User: The target is a glutaredoxin from Lactobacillales: MNEKTLYFSSLCPDTVPFKAAMERLGVTAREVDITASMRNLKEFLRLRDNEAVFTPRKEQGMVGVPCLVYGGDYIFEVSDLEERFAN

The starting design is a 91-residue minibinder: DRRRRMQRQTLRWIRLLIRRFQQLLREIRRARRRGRGRRGRRRERELIRDLKEFGGFIKSLLRAQAARGFNPDAERKIRAIDRDVERVLRE

In silico complex, binder last:
């Protein structure tokens, strides 16, 4: 199963350019707004607490969204989206 | 300047997360007033578990921000969260 999951918050301004880039690149995902429910937050925290890729953001006092998860890839920046999905 | 933008954004995040934490406290208090049947007690336990988990998440952000030197109210906010959780557990 190669589902893409976007963890984000509707309250986070970085979400807007990230989603716009996803749309431009034709990338769709299951959308999980981590501020919409405790269930969504718990799903995200399971990743954030167990995946080493989050360590720099945790150390900087940051939540770690937007974050597109696809297979083993964790994509946080628009430039990384473009690198991964452009062509 | 990107560092300052990210710090301001993260401070906004803390305020919103604390507001959600306060909503959860109110839900627990309402559940206690409505009654204590078997279903009600299970719901209260779930809410308290969520409060502890969510409070822990906010405190971990605040500790990291204090260590990075960009949230001067972090220690006060951590103590307030601890007091709120302790009060709920005692009631």
């Amino acid at each position: 199963m190669n589902e893409k999951t976007l963890y984000f918050s509707s309250l986070c301004p970085d979400t807007v350019p990230f989603k716009a880039a996803m749309e431009r690149l034709g990338v769709t995902a299951r959308e999980v707004d981590i501020t919409a429910s405790m269930r969504n937050l718990k799903e995200f925290l399971r990743l954030r607490d167990n995946e080493a890729v989050f360590t720099p953001r945790k150390e900087q006092g940051m939540v770690g969204v937007p974050c597109l998860v696809y297979g083993g890839d964790y994509i946080f920046e628009v430039s990384d989206l473009e690198e991964r999905f452009a062509n | 300047d990107r560092r300052r933008r990210m710090q301001r954004q993260t401070l906004r995040w803390i305020r919103l997360l604390i507001r959600r934490f306060q909503q959860l406290l109110r839900e627990i208090r309402r559940a206690r007033r409505r009654g204590r049947g078997r279903r009600g007690r299970r719901r209260e336990r779930e809410l308290i578990r969520d409060l502890k988990e969510f409070g822990g998440f906010i405190k971990s952000l605040l500790r990291a921000q204090a260590a990075r030197g960009f949230n001067p109210d972090a220690e006060r906010k951590i103590r307030a969260i601890d007091r709120d959780v302790e009060r709920v557990l005692r009631e």

Where do they meet?

Expert: Binder helix 1 lies against the target's S9, L11, C12, P13, D14, I34 and T35. Helix 2 covers the target's helical M38, L41, K42, L45 and R48, and both helices reach its stretch from Q60 to V63. All structures and outcomes here are model predictions, so experiments could show something different.

User: What does F54M do?

Expert: It is predicted to bind better and becomes the incumbent. On helix 2, methionine meets the same target residues as phenylalanine, M38 and L41, and its flexible chain may fit them more comfortably. Elsewhere, binder T10 gains a hydrogen bond to the target's G61 backbone, while binder W13 loses some contacts.

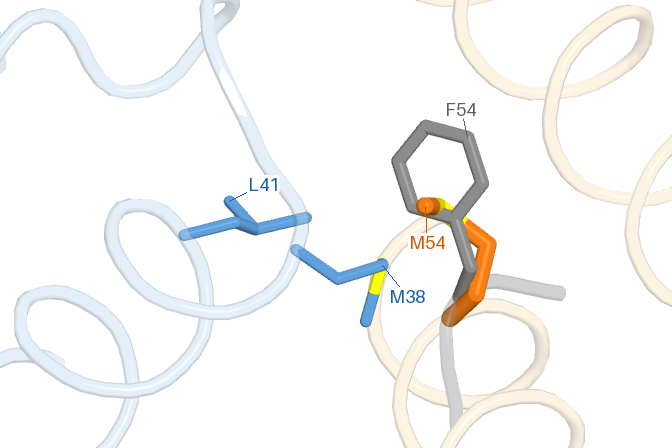
F54M beside target M38 and L41, with the old side chain gray, the new one orange and target residues blue. In every panel, a dashed line is a polar contact in that particular model; the discussion ignores those that don't recur across predictions.

User: And M54W/R68H?

Expert: The pair brings a large predicted loss. Tryptophan still meets target M38 and L41, while H68, also on helix 2, keeps arginine's contact with target Q60 and adds a backbone hydrogen bond to target E59. Binder T10's hydrogen bond disappears. The bulky indole may shift the binder, but either substitution could be responsible.

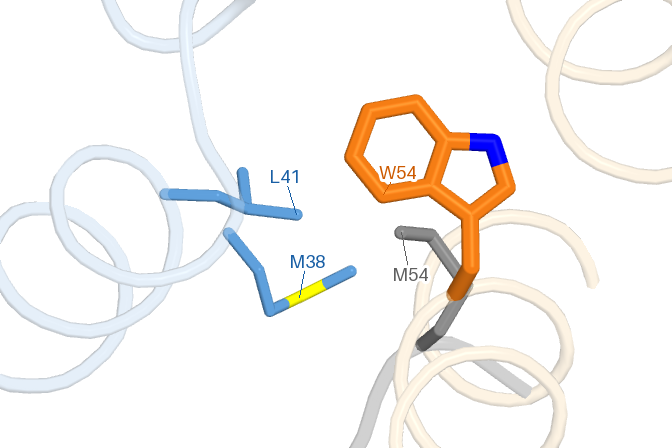
M54W beside target M38 and L41.

User: How does R20Y/S60E fare?

Expert: It is a poorer predicted binder than the incumbent. On helix 1, tyrosine keeps arginine's hydrogen bond to the target's T35 backbone but leans on M38 instead of T35. On helix 2, glutamate turns serine's hydrogen bond with target R48 into a salt bridge, though close to the target's negative D49. These mixed changes single out neither substitution.

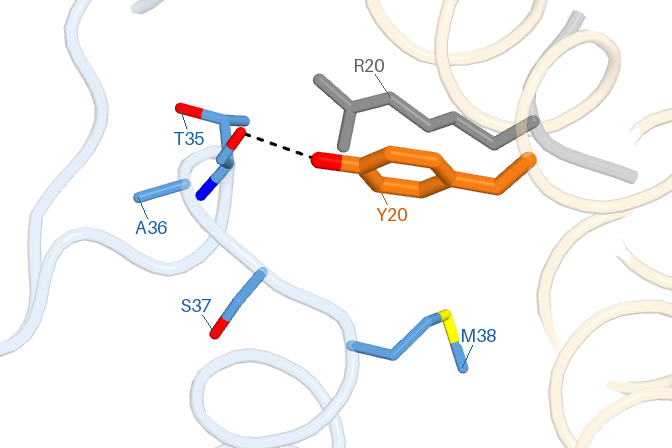
R20Y with target T35, A36, S37 and M38.

User: What about R5Y/D50R?

Expert: This design is predicted to bind far worse, and it cannot be placed reliably on the target. In the incumbent, R5 on helix 1 forms a salt bridge with target D14, and D50 on helix 2 forms one with target K42. Losing both charge pairs, and putting arginine near a lysine, plausibly explains the result.

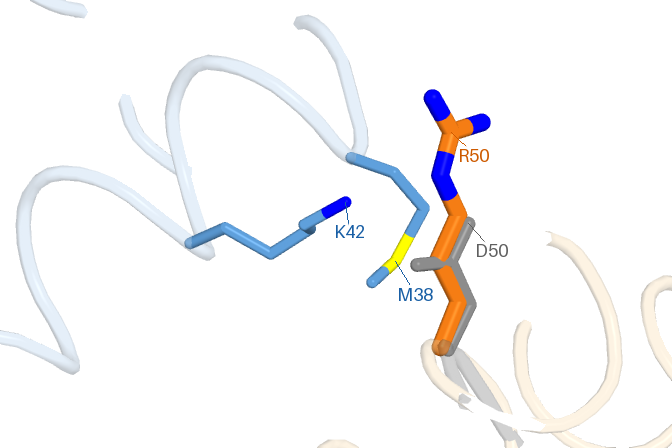
D50R near target M38 and K42, with the variant laid onto the earlier design's pose.

User: What happens with M6Q/Q9R?

Expert: They give a predicted gain, and both carry forward. On helix 1, Q6 only grazes target Q60 and M62, where methionine rests against M62. Position 9 trades contact with target P13 for a salt bridge to D14. That charge pair is the likelier source of the gain, though it is not isolated.

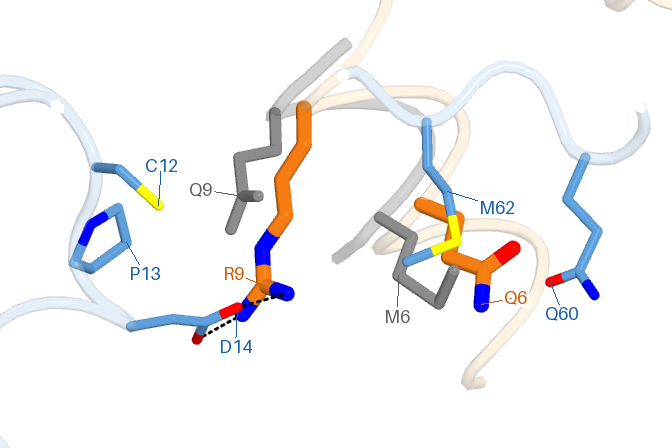
Q9R and M6Q with target C12, P13, D14, Q60 and M62.

User: And R12H/L61M?

Expert: The combination is expected to reduce affinity. Neither arginine nor histidine at position 12, on helix 1, engages the target consistently. On helix 2, L61 touches target G61 and V63, whereas methionine keeps only V63. Branched leucine may fill this spot better, although an indirect effect of R12H remains possible.

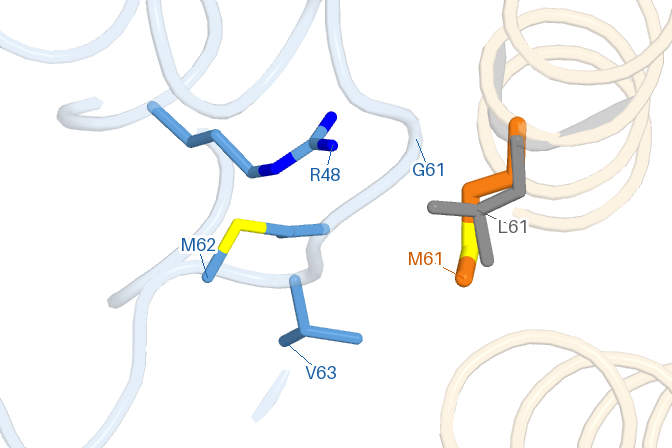
L61M with target R48, G61, M62 and V63.

User: How about F57W/A64V?

Expert: It is far inferior by the score. Both positions are on helix 2. Tryptophan meets the same target residues as phenylalanine: L41, L45, R48 and V63. Valine presses against target Q60 and G61, which alanine merely brushes, and binder L61 loses target V63. Two larger side chains may be propping the helix away.

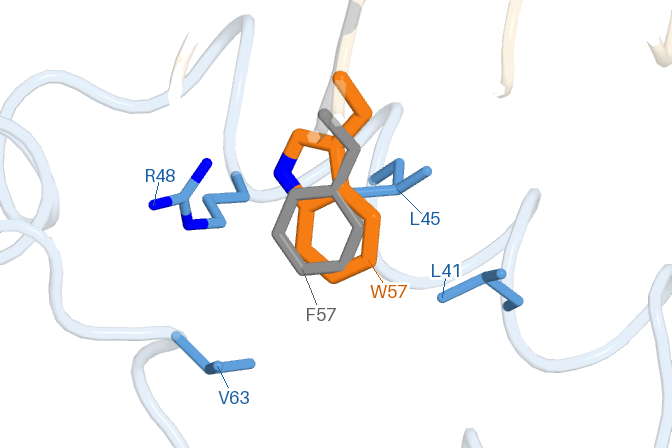
F57W among target L41, L45, R48 and V63.

User: What does Q6Y/W13K do?

Expert: The predicted loss is large. W13, on helix 1, nestles among target S9, I34, T35 and V63. Lysine keeps only V63 of these, turning toward C12, a salt bridge with D14 and a hydrogen bond to the V65 backbone. Y6 only skims target E77. The new polar bonds probably cannot replace a broad ring surface, though Q6Y may contribute.

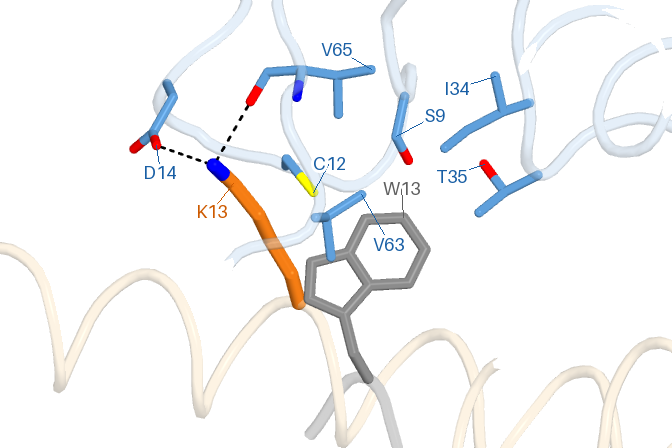
W13K with target S9, C12, D14, I34, T35, V63 and V65.

User: And R20E/E53Q?

Expert: This is a much poorer predicted binder. E20 loses arginine's hold on target T35, backbone hydrogen bond included, which fits glutamate's inability to donate to a carbonyl. On helix 2, Q53 removes a negative charge near target D49 and keeps L45, but loses K42. R20E seems the likelier cause.

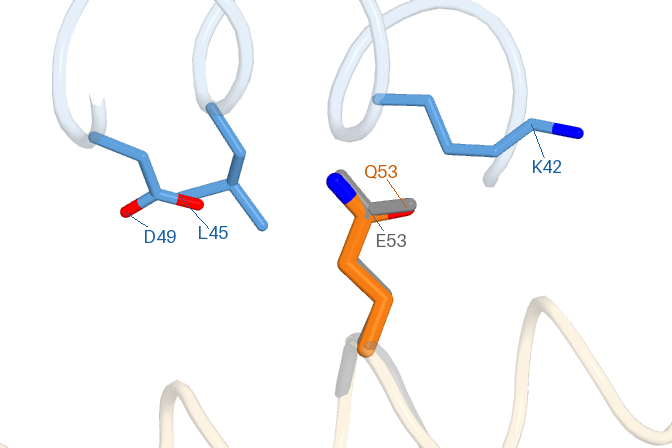
E53Q with target K42, L45 and D49.

User: What about T10N/S60E?

Expert: It is expected to enhance affinity and becomes the incumbent. On helix 1, threonine hydrogen-bonds to the target's G61 backbone, while asparagine's longer amide reaches the backbones of both Q60 and G61. Binder E60 again pairs with target R48, near D49. Since S60E appears in both a loss and a gain, its partners probably make the difference, and its own effect stays unknown.

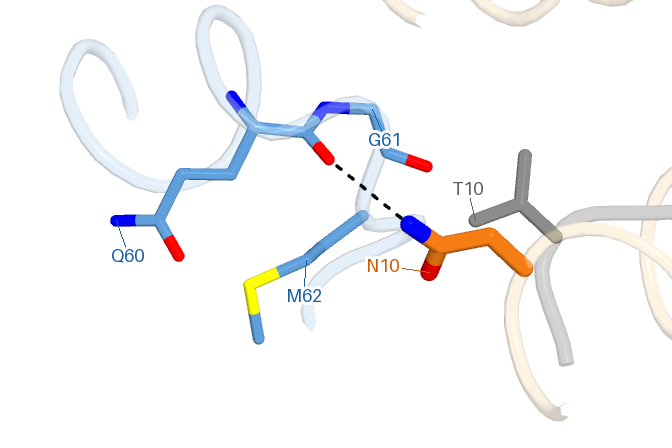
T10N with target Q60, G61 and M62.

User: How does W13F fare?

Expert: It is predicted to bind far worse. Phenylalanine retains target I34, T35 and V63 but loses S9 and V65, and binder N10 loses its bond to target Q60. This single substitution shows that an aromatic ring is not enough in the predictions, presumably because the site needs the larger indole.

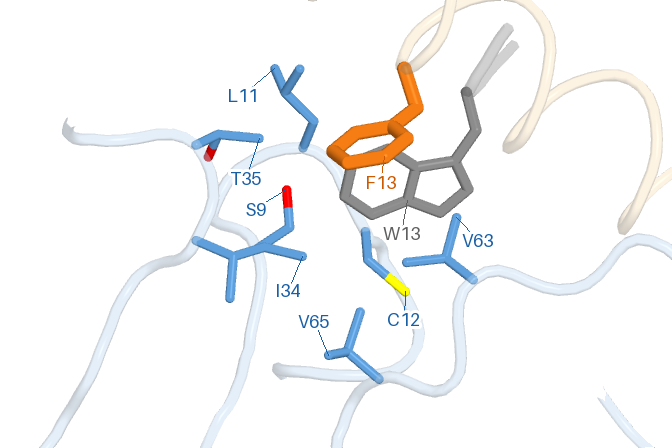
W13F with target S9, L11, C12, I34, T35, V63 and V65.

User: And Q6L/E53D?

Expert: Predicted binding is essentially unchanged, so the incumbent stays. L6 adds target Q60 to glutamine's contact with M62. The shorter D53 forms a salt bridge with target K42 but gives up L45. The effects may be small or may cancel.

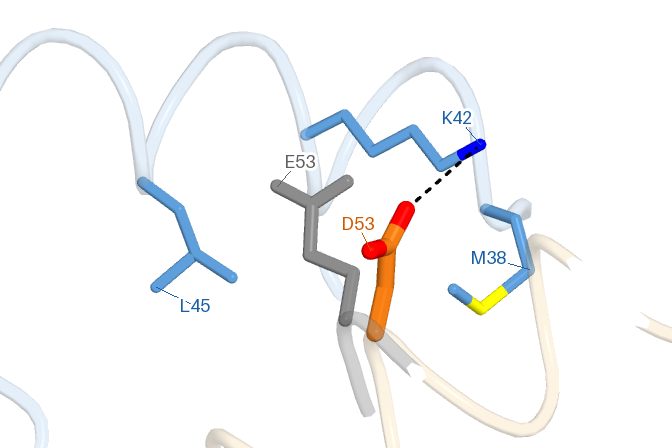
E53D with target M38, K42 and L45.

User: What happens with E53V/R68L?

Expert: The design is superior by the score, and both substitutions are kept. V53 exchanges target L45 for M38 while keeping K42, and valine may suit methionine and the nonpolar stem of lysine. L68 rests against target Q60, as arginine does. Binder Q7 also gains a hydrogen bond to that residue's backbone, and binder F57 regains target L41. The credit cannot be divided.

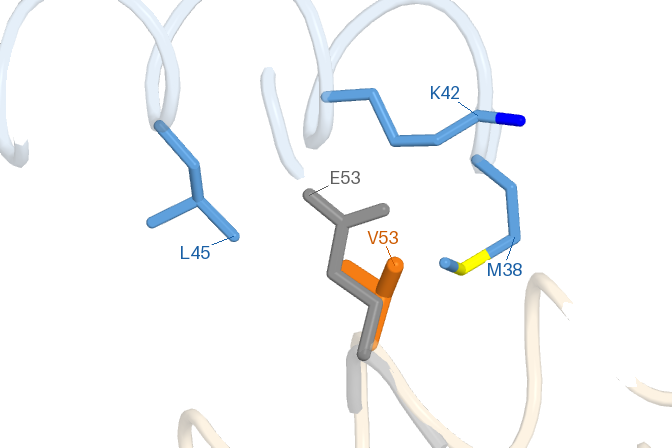
E53V with target M38, K42 and L45.

User: What about L61P?

Expert: It is expected to reduce affinity sharply. In the incumbent, leucine has only glancing contact with target R48, G61, M62 and V63, while proline sits against G61. Lacking a backbone NH, proline probably distorts helix 2. Consistent with a wider shift, binder N10, W13 and L24 lose target Q60, T35 and M38, respectively.

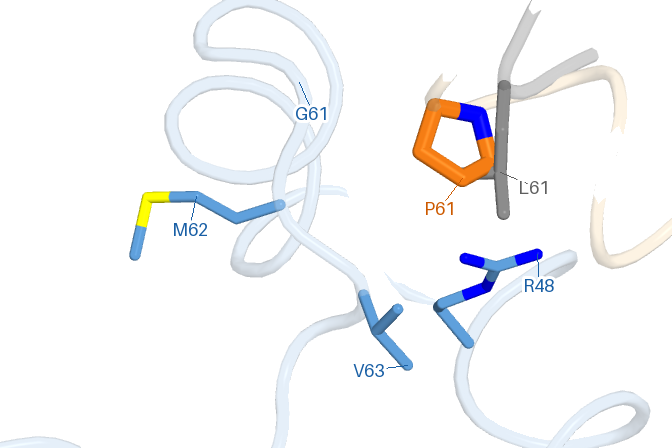
L61P with target R48, G61, M62 and V63.

User: And R49G/L89K?

Expert: Predicted affinity stays about level, and neither is kept. Binder positions 49, on helix 2, and 89, on helix 3, make no lasting target contact before or after, which probably explains the tolerance. Binder Q7 and L24 lose their contacts at no evident cost.

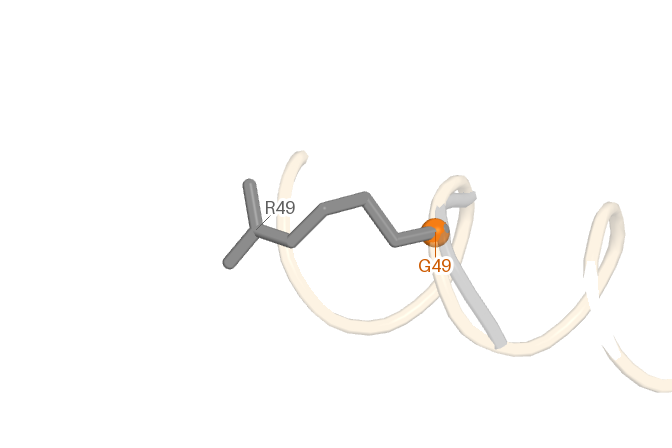
R49G, with no target residue close enough to be drawn.

User: How does W13F/L16A fare?

Expert: It is a predicted loss. F13 lacks tryptophan's contacts with target C12 and V65 but picks up L11, which the shortened A16, also on helix 1, now scarcely reaches. The loss is milder than for W13F alone, but the incumbent differs, so this does not show that L16A compensates.

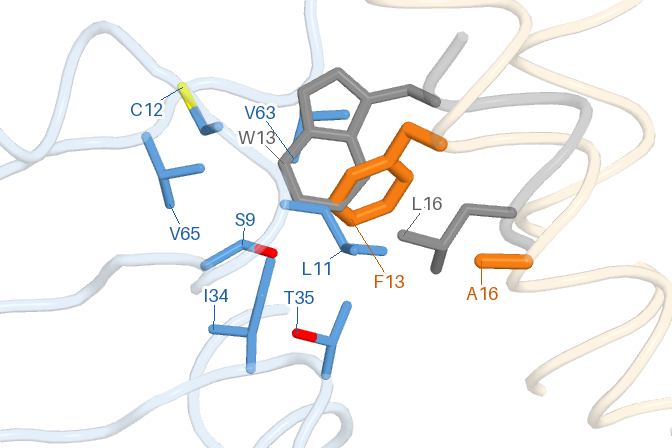
W13F and L16A with target S9, L11, C12, I34, T35, V63 and V65.

User: Which design is best overall, and what does this target want?

Expert: The best carries M6Q/Q9R/T10N/E53V/F54M/S60E/R68L. It has a confidently modelled interface and is predicted to bind far better than the start: DRRRRQQRRNLRWIRLLIRRFQQLLREIRRARRRGRGRRGRRRERELIRDLKVMGGFIKELLRAQAALGFNPDAERKIRAIDRDVERVLRE

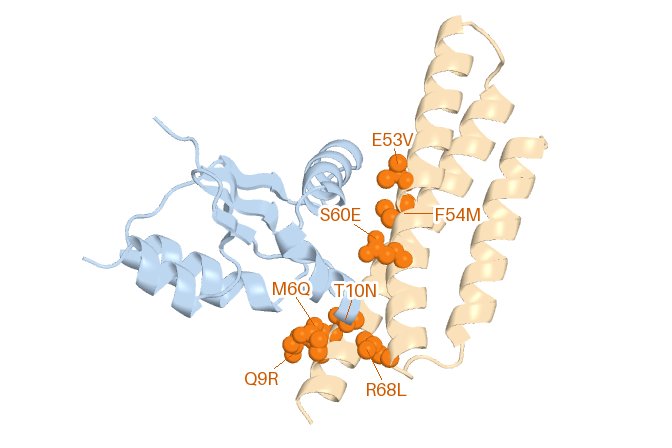
The whole final complex, with the target pale blue, the binder pale orange and side chains that differ from the start as orange spheres.

On helix 1, the predictions favor tryptophan at 13, spanning target S9, C12, I34, T35, V63 and V65, with leucine at 16 against L11. Around these they favor arginine at 9 for target D14, asparagine at 10 for the Q60 and G61 backbones, and arginine at 20 for the T35 backbone.

On helix 2, they favor moderately sized nonpolar side chains over target M38, L41, L45 and V63: valine at 53, methionine at 54 and phenylalanine at 57. Acids at binder 50 and 60 pair with target K42 and R48, and leucine at 68 meets target Q60. Only the preferences at 13, at 54 and against proline at 61 rest on single substitutions.

The predictions argue against replacing W13 with phenylalanine or lysine and against proline at 61. With less certainty, they also disfavor extra bulk at 54, 57 or 64 and charge reversal at 20 or 50.